# Tuning a minibinder against a Clostridium YhcH/YjgK/YiaL family protein

A proline, with its rigid, nonpolar ring, sits in a loop at the binding site of this target, a YhcH/YjgK/YiaL family protein from Clostridium. The rest of the site is mostly strands and loops, mixing charged side chains with hydrophobic ones.

Target sequence: MIFGNIKSNENISSYPKAIQKAIQYLKENDLVNAVPGRYELDGDNMILQILDVETTERCNLRPEVHETYIDVQFLAKGKELIGCYPDMGDNEVDENLLETRDLIFYKNNENARETHLEMEEGSYAVFYPHDVHIPAIMKDESMVIRKIVIKVKVSTL

Starting design, a helical minibinder of 89 residues: GIKPVSEFESAQEYFEAVAEAAENGADEEDVEEFAEDVKDHYGESYLLALLRYLLQNLGDDFADEYEAVFKKFVDEKSFKSVVDNYESQ

Predicted complex (target, then binder):
């Protein structure tokens, strides 16, 4: 898991090249007013998703993981918390959608030490398949946020 | 019918009211009114968020005629993206 901000004095040269490309795209492109949708940046190797979503209470959200793709999640506008914890192999599956959506929902795990990433405009987080994440948790109040998810195919790392 | 979006304390409360109306069999004309009201009050971003919310929470109760209604009010690429990818982020 990586947590950063595109406005920081960060040096990303040690990150995998495909992850560097995703972060660089976010630095070079202002997507706050772009048309929401799915766009292919490099065929199915790198997919850009521009989303307008409502944040909500943690209790309304399920932990999730992906197997084929790494998430580079970026907050363009609004406020969001993203819960996360490492997958220790003790999660109970709530819904398995791997074949159709590259997605598993877990039930809440009472043993997990969930950290809440405080996302602000310009923040990004990179979630590998072993990084359980719970996006769209509200901070203080519910709102509609502009978020970007760049899906990076694991096989291209 | 439900009360106008301007009478709710938040967009979240409005989204919850729309979902309840749809579960209780709101017709196409009602859903069109709901979509127009949120778009006029909050804008297209909130309408797309409402569409995503309804798909996530209604399952089989999200009827095909609701889909046709939302298509009238949003960009086609945005609509397709939400319908194909509403489960996760």
């Amino acid at each position: 898991m990586i947590f950063g901000n595109i406005k920081s004095n960060e040096n990303i040269s040690s990150y995998p090249k495909a992850i560097q490309k995703a972060i660089q795209y976010l630095k070079e492109n202002d997507l706050v007013n772009a048309v929401p949708g799915r766009y292919e940046l490099d065929g199915d190797n790198m997919i850009l998703q521009i989303l307008d979503v409502e944040t909500t209470e943690r209790c309304n959200l399920r932990p999730e993981v992906h197997e084929t793709y790494i998430d580079v999640q970026f907050l363009a506008k609004g406020k969001e918390l993203i819960g996360c914890y490492p997958d220790m192999g003790d999660n109970e599956v709530d819904e398995n959608l791997l074949e159709t959506r590259d997605l598993i929902f877990y039930k809440n795990n009472e043993n997990a030490r969930e950290t809440h990433l405080e996302m602000e405009e310009g923040s990004y987080a990179v979630f590998y398949p072993h990084d359980v994440h719970i996006p769209a948790i509200m901070k203080d109040e519910s709102m509609v946020i502009r978020k970007i998810v760049i899906k990076v195919k694991v096989s291209t790392l | 019918g439900i009360k106008p979006v301007s009478e709710f304390e938040s967009a979240q409360e409005y989204f919850e009211a729309v979902a309840e109306a749809a579960e209780n069999g709101a017709d196409e004309e009602d859903v069109e009114e709901f979509a127009e009201d949120v778009k006029d009050h909050y804008g297209e971003s909130y309408l797309l968020a409402l569409l995503r919310y309804l798909l996530q929470n209604l399952g089989d109760d999200f009827a095909d005629e609701y889909e046709a209604v939302f298509k009238k009010f949003v960009d086609e690429k945005s609509f397709k993206s939400v319908v194909d990818n509403y489960e996760s982020q």

Nothing was measured in a lab: all structures were predicted, and each effect was judged from those predictions. Every round changed the current lead, meaning the best design so far, and was compared with it. Swapped residues always belong to the binder.

## Round 1: Ser81Thr

Ser81, in the binder's fifth helix, rested against Gly37 in a target strand. Threonine kept the hydroxyl and added a methyl group.

Computed binding went down sharply, and the swap was dropped. The variant had no reliable placement on the target. Glycine has no side chain, so a partner can come very close to its backbone, and there was probably no room for an extra methyl.

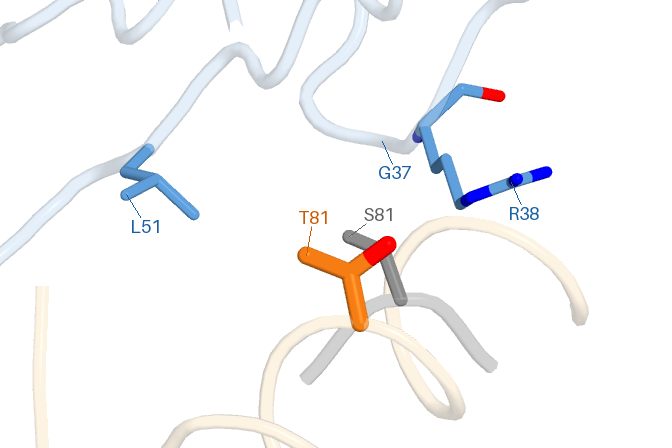
Ser81Thr beside target Gly37, Arg38 and Leu51, with the old side chain in gray, the new one in orange and target residues in blue. In every panel, a dashed line is a polar contact in that particular model; the text goes by what most predictions agree on, which may be fewer bonds.

## Round 2: Asp84Phe

Asp84, also in helix 5, only grazed the target's Arg101. The swap replaced a small acid with an aromatic ring.

This was expected to hurt badly, so Asp84 stayed. No dependable bound structure emerged. So faint a contact explains little, though the negative charge may have suited the nearby arginine.

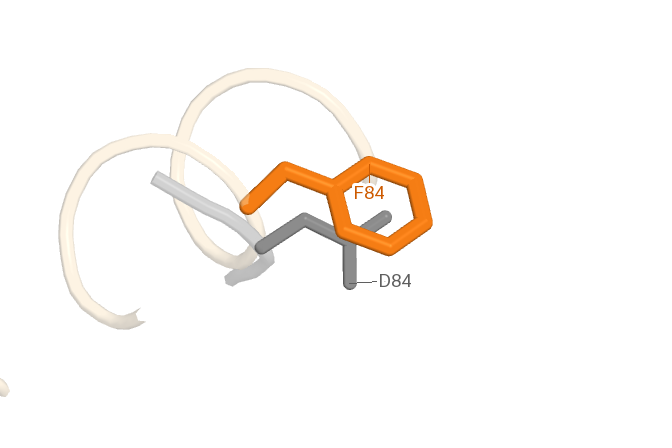
Asp84Phe, with the variant laid onto the earlier design's pose and no target residue close enough to be drawn.

## Round 3: Glu87Trp

Glu87, in the binder's tail loop, formed a salt bridge with target Arg101 and lay against both that residue and Phe105. Tryptophan offered a broad, uncharged ring system.

Computed binding fell steeply, leaving the lead unchanged. The variant could not be positioned with confidence. Tryptophan can stack on arginine or phenylalanine, but here that apparently did not make up for losing the charge pair.

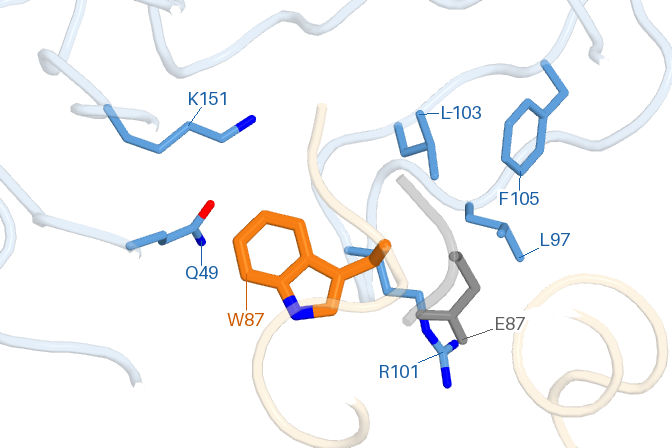
Glu87Trp among target residues including Arg101, Leu103 and Phe105.

## Round 4: Asn24Asp + Asp75Gly

Asn24, in helix 1, had no lasting contact with the target. Asp75, in the loop before helix 5, touched target Val35.

The pair was expected to hurt a great deal and was discarded. Its docking was uncertain. Glycine may have loosened the loop, or the new charge at position 24 may have disturbed the binder, but the two effects could not be separated.

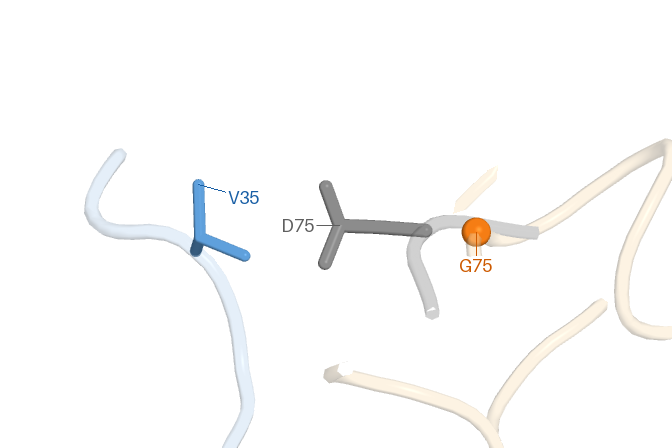
Asp75Gly next to target Val35.

## Round 5: Gln12Leu

Gln12, in helix 1, lay against target Glu54 and Ser142 and made a hydrogen bond to the serine. Leucine is similar in size but wholly nonpolar.

Computed binding dropped a long way, and the swap was not kept. No trustworthy complex was predicted. A side chain unable to form hydrogen bonds was probably a poor neighbor for an acid and a hydroxyl.

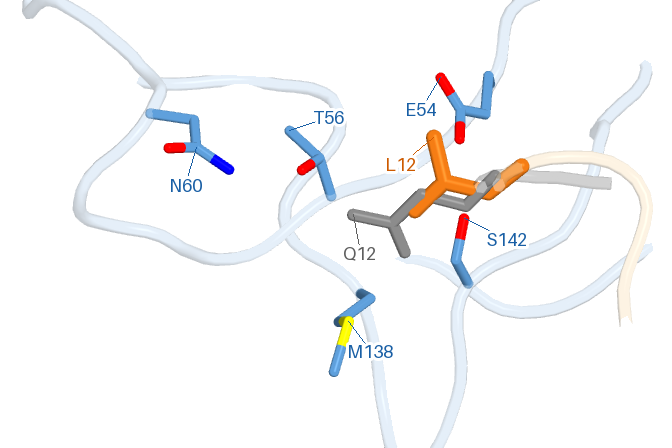
Gln12Leu with target residues including Glu54, Thr56 and Ser142.

## Round 6: Lys77Pro

Lys77, near the start of helix 5, leaned on target Gly37 and Tyr39. Proline replaced its long, charged chain with a ring fused to the backbone.

The change was expected to hurt severely, and Lys77 remained. The binder no longer settled convincingly on the target. Proline's restricted backbone may have altered the start of the helix, and its ring had little of lysine's reach.

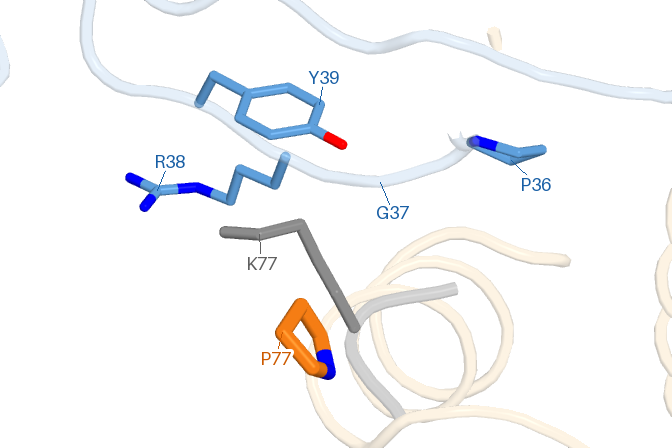
Lys77Pro facing target Pro36, Gly37, Arg38 and Tyr39.

## Round 7: Phe15Ile + Asp75Glu

Phe15, in helix 1, covered part of target Glu54, while Asp75 touched target Val35. One swap exchanged a flat ring for a branched chain, and the other lengthened an acid by a carbon.

Together they sent computed binding far down, and neither was retained. The bound arrangement was unreliable. Losing the ring was a plausible cause, but Asp75 had also changed in round 4, so neither swap could be singled out.

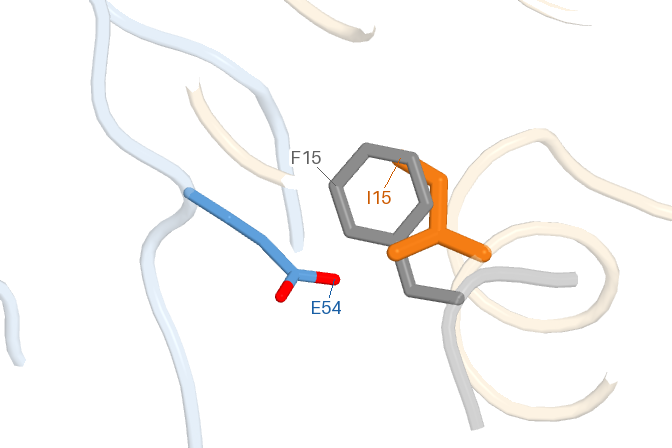
Phe15Ile near target Glu54, with the variant laid onto the earlier design's pose.

## Round 8: Ser45Ile

Ser45, in helix 3, sat against Asp52 in a target strand and hydrogen-bonded to it. Isoleucine brought more bulk and no hydroxyl.

A large loss in computed binding followed, so the starting design remained the lead. The variant lacked a credible bound position. It likely pressed a greasy group against a carboxylate that needed water or a polar partner.

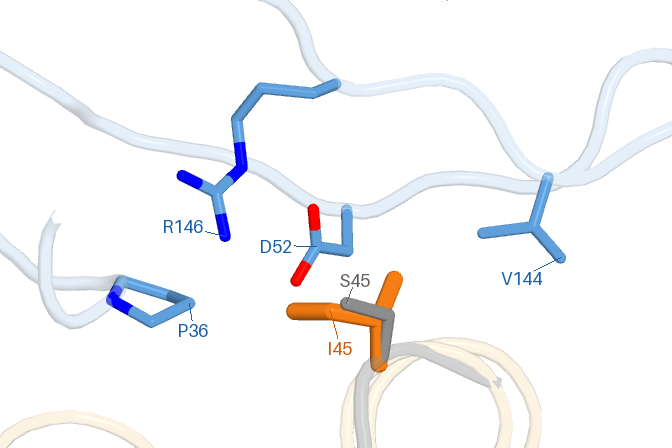
Ser45Ile near target Pro36, Asp52, Val144 and Arg146, with the variant laid onto the earlier design's pose.

## Round 9: Gln12His + Val69Ala

Gln12 still touched target Glu54 and hydrogen-bonded to target Ser142. Val69, in helix 4, made no regular contact with the target.

Computed binding went up, and both swaps entered the current lead. His12 lay against Glu54 and formed a hydrogen bond with it, while Ala69 stayed out of the interface. In the tail, binder Gln89 lost its hydrogen bonds to target Glu64 and Lys147.

Histidine can donate a hydrogen bond to a carboxylate, which leucine in round 5 could not. That made it a plausible contributor, but neither swap was tested alone, and Ala69 may have acted through the binder's fold.

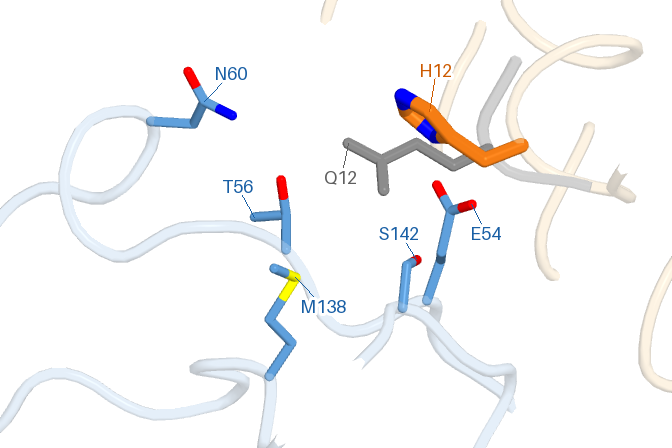
Gln12His with target residues including Glu54, Thr56 and Ser142.

## Round 10: Lys77Met

In the new lead, Lys77 still lay on target Gly37 and Tyr39. Methionine kept a long, flexible chain but removed the charge.

This was expected to hurt considerably and was set aside. Met77 kept the contact with Tyr39 and touched Val35 in place of Gly37. Those modest changes did not account for so large a loss.

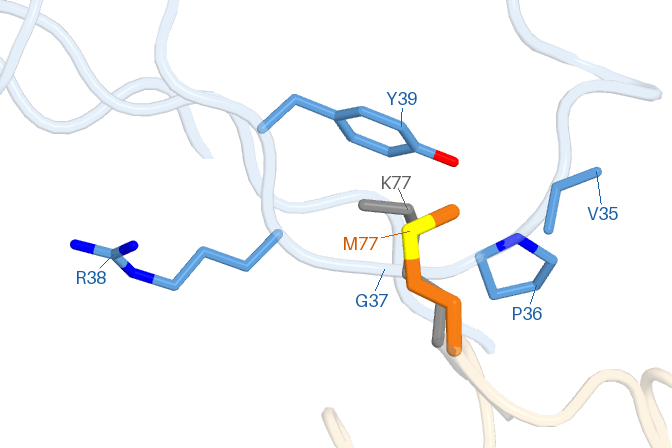
Lys77Met alongside the target stretch from Val35 to Tyr39.

## Round 11: Tyr46Asp

Tyr46, in helix 3, rested on Val144 in a target strand. Aspartate put a short, charged group in place of its ring.

Computed binding plunged, and the tyrosine was kept. The prediction gave no secure placement for the variant. The swap probably uncovered a hydrophobic patch and left a charge where it was poorly accommodated.

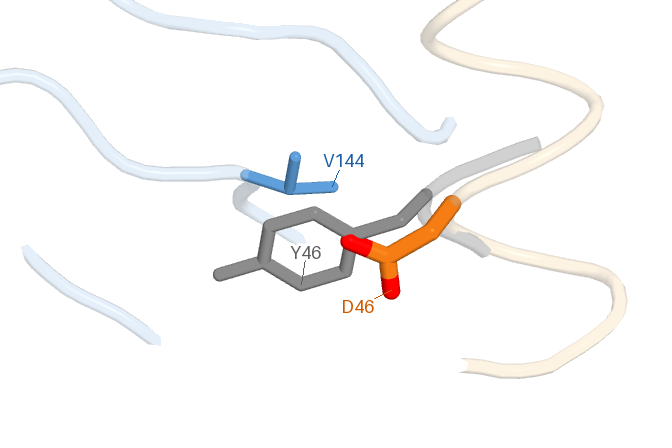
Tyr46Asp beside target Val144.

## Round 12: Ser81Gly

Ser81 still sat against target Gly37. Glycine removed its side chain altogether.

The swap was expected to help, and the variant became the current lead. The binder shifted, leaving Gly81 in only light contact with target Pro36 and Gly37. Binder Val82 now met Pro36, Asn85 met Gly37, and Leu48 reached target Asp52. In exchange, binder Ser45 let go of Asp52, including its hydrogen bond, and Asp75 left target Val35.

Read with round 1, this suggested that space was the constraint. Glycine usually destabilizes a helix, but here it seemed to let neighboring residues settle onto the target.

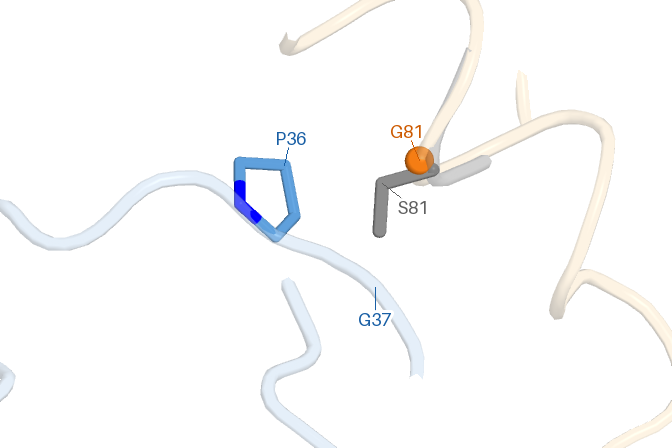
Ser81Gly near target Pro36 and Gly37, with the old binder laid onto the new pose.

## Round 13: Val82Thr

Val82, in helix 5, now packed against the ring of target Pro36. Threonine has nearly the same shape, with a hydroxyl replacing one methyl.

Computed binding went down heavily, so Val82 stayed. Thr82 held no steady contact, and the binder moved. Binder Tyr46 lost a hydrogen bond to the backbone of target Val144, and the Leu48 and Asn85 contacts gained in round 12 disappeared. New contacts, including a hydrogen bond from binder Asn85 to target Gln49, did not compensate. With size barely changed, the likely problem was polarity against the proline ring.

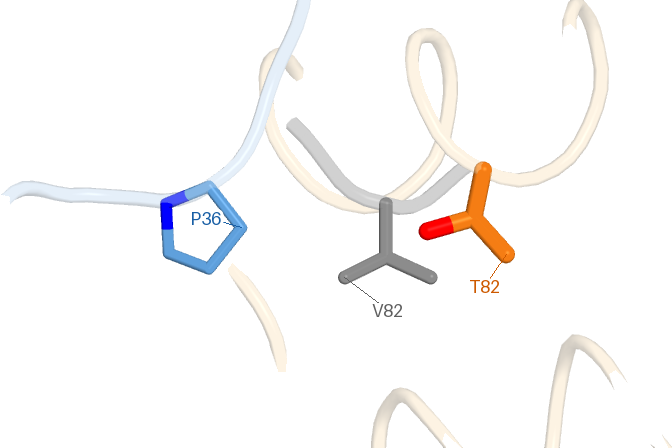
Val82Thr next to target Pro36.

## Round 14: Ala49Thr

Ala49, in helix 3, nestled against target Asp52 and Val144. Threonine added a branch bearing a hydroxyl and a methyl.

The swap was expected to hurt greatly and was rejected. Thr49 touched target Val53, Glu54 and Val144, and binder Ser45 regained its hydrogen bond to Asp52. However, binder Leu48 came off Asp52, Ser78 off target Pro36, and Gln89 off target Leu103. The larger side chain probably acted as a wedge, gaining contacts locally while loosening others.

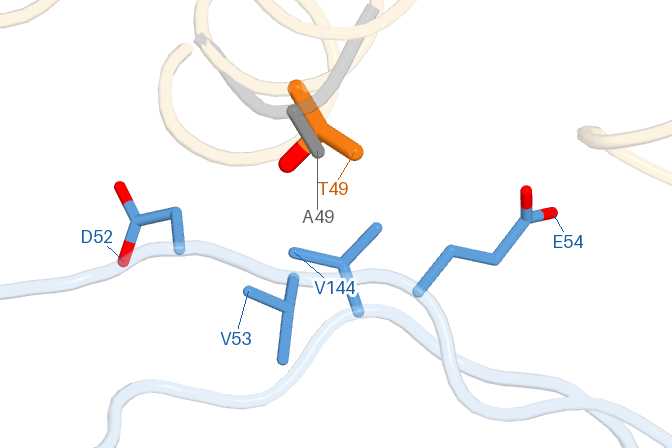
Ala49Thr against target Asp52, Val53, Glu54 and Val144.

## Round 15: Lys77Phe

Since the shift in round 12, Lys77 had only brushed target Val35. Phenylalanine introduced a flat, uncharged ring.

Computed binding stayed about level, and the lead did not change. Phe77 spread across target Gly37, Arg38 and Tyr39. The binder moved, restoring hydrogen bonds from its Ser45 to target Asp52 and from its Ser78 to the backbone of target Pro36, but giving up the Leu48, Val82 and Asn85 contacts from round 12.

Gains and losses apparently cancelled. A positive charge was evidently not essential here, although proline and methionine had been tried on earlier leads and were not directly comparable.

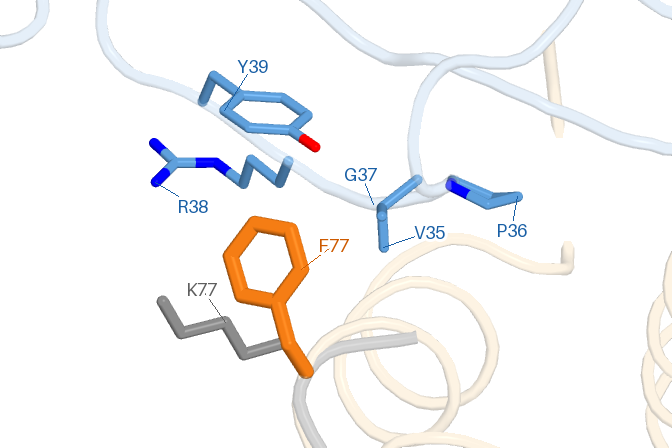
Lys77Phe along target Val35 to Tyr39, with the old binder laid onto the new pose.

## Round 16: His12Trp + Tyr46Ile

His12 lay on target Glu54, hydrogen-bonding to it through both side chain and backbone. Tyr46 covered target Val144 and hydrogen-bonded to its backbone.

Computed binding dropped drastically, and both swaps were abandoned. No convincing complex formed in the prediction. Tryptophan may have been too large for histidine's place, and isoleucine lacked tyrosine's reach and hydroxyl. Either could have been responsible.

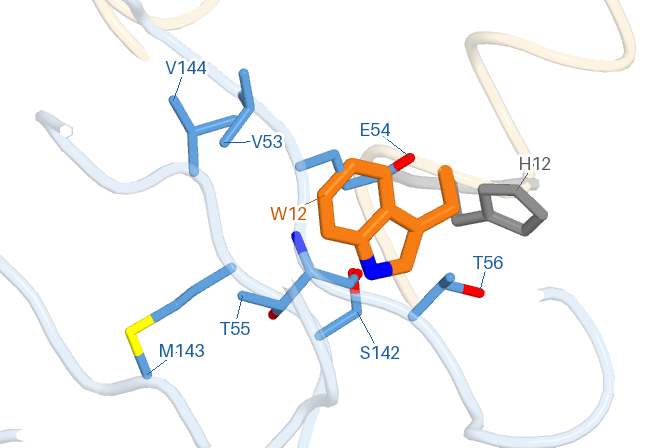
His12Trp near target Val53 to Thr56 and Ser142 to Val144, with the variant laid onto the earlier design's pose.

## Round 17: Ala11Ile

Ala11, in helix 1, made only a glancing contact with target Glu54. Isoleucine supplied a larger hydrophobic side chain.

Computed binding rose, and the swap joined the current lead. Ile11 reached Ser142 and Met143 in a target loop, and the backbone of binder His12 gained a hydrogen bond to Ser142. Binder Arg52 lost its contact with target Val53. Isoleucine probably filled space that alanine had left empty, with methionine as a suitably nonpolar partner.

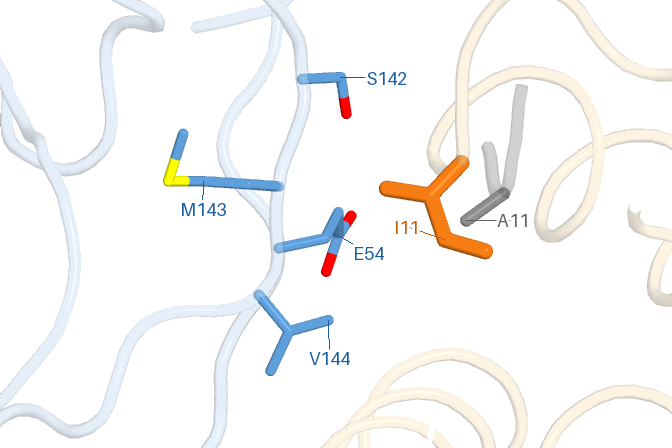
Ala11Ile with target Glu54, Ser142, Met143 and Val144.

## Round 18: Ala49Val

Ala49 now touched target Asp52, Val53 and Val144. Valine was branched like the threonine of round 14, but entirely nonpolar.

The swap was expected to hurt substantially, and Ala49 stayed. Val49 kept the same partners, yet the binder shifted. Its Ile11 came away from target Ser142 and Met143, and its His12 from target Thr56. A renewed salt bridge between binder Glu87 and target Arg101 was not enough to offset this. Since polar and nonpolar branches had both fared poorly, bulk was the likely problem.

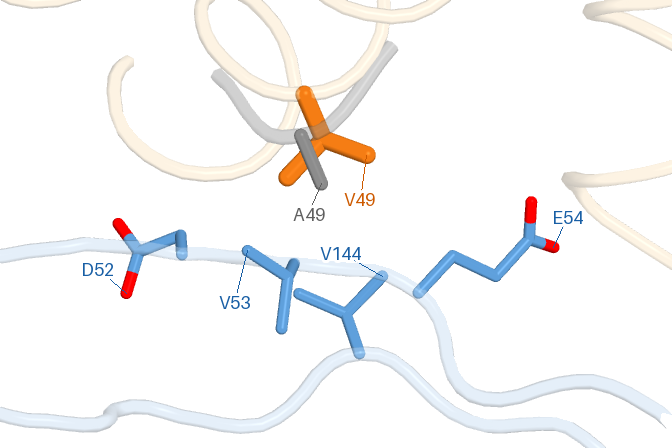
Ala49Val against target Asp52, Val53, Glu54 and Val144.

## The resulting design

The best design came from round 17 and carried Ala11Ile + Gln12His + Val69Ala + Ser81Gly. Its computed binding was far above that of the start, and its interface was predicted with confidence.

Final sequence: GIKPVSEFESIHEYFEAVAEAAENGADEEDVEEFAEDVKDHYGESYLLALLRYLLQNLGDDFADEYEAAFKKFVDEKSFKGVVDNYESQ

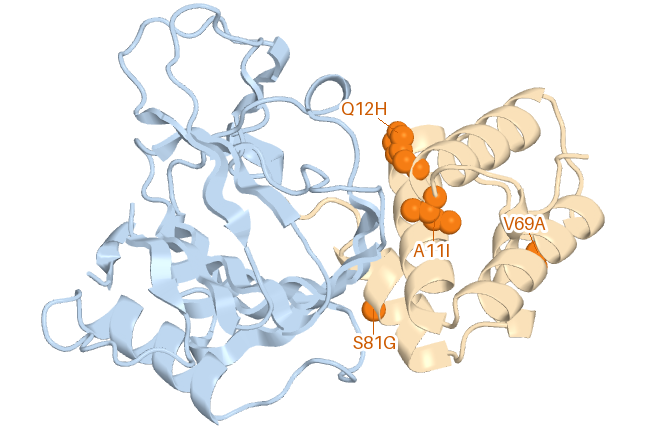
The whole final complex, with the target in pale blue, the binder in pale orange and the side chains that differ from the start as orange spheres.

## What this target wants from a binder

In helix 1, the predictions favored a sizeable hydrophobic residue at position 11, against target Ser142 and Met143. Position 12 suited a polar side chain rather than leucine: histidine hydrogen-bonded to target Glu54, though its gain was shared with Val69Ala. Phe15 lay across target Glu54 and Val144 and was never changed alone.

In helix 3, they favored tyrosine at 46, covering target Met143 and Val144 and bonding to the latter's backbone. Position 49 needed to stay as small as alanine, while Leu48 bridged target Pro36 and Asp52.

In helix 5, they favored glycine at 81 opposite target Gly37, with nonpolar valine at 82 on target Pro36 and Asn85 hydrogen-bonding to the Gly37 backbone. The tail's Glu87 remained against target Arg101, and Gln89 lay on target Leu103 and Phe105.

The predictions disfavored branching at 49 or 81, a hydroxyl at 82 and an acid at 46. On earlier leads they also disfavored isoleucine at 45, aromatic rings in place of the acids at 84 and 87, and proline or methionine at 77. Added bulk improved computed binding where there seemed to be a gap to fill, while the closest approaches favored the smallest residues.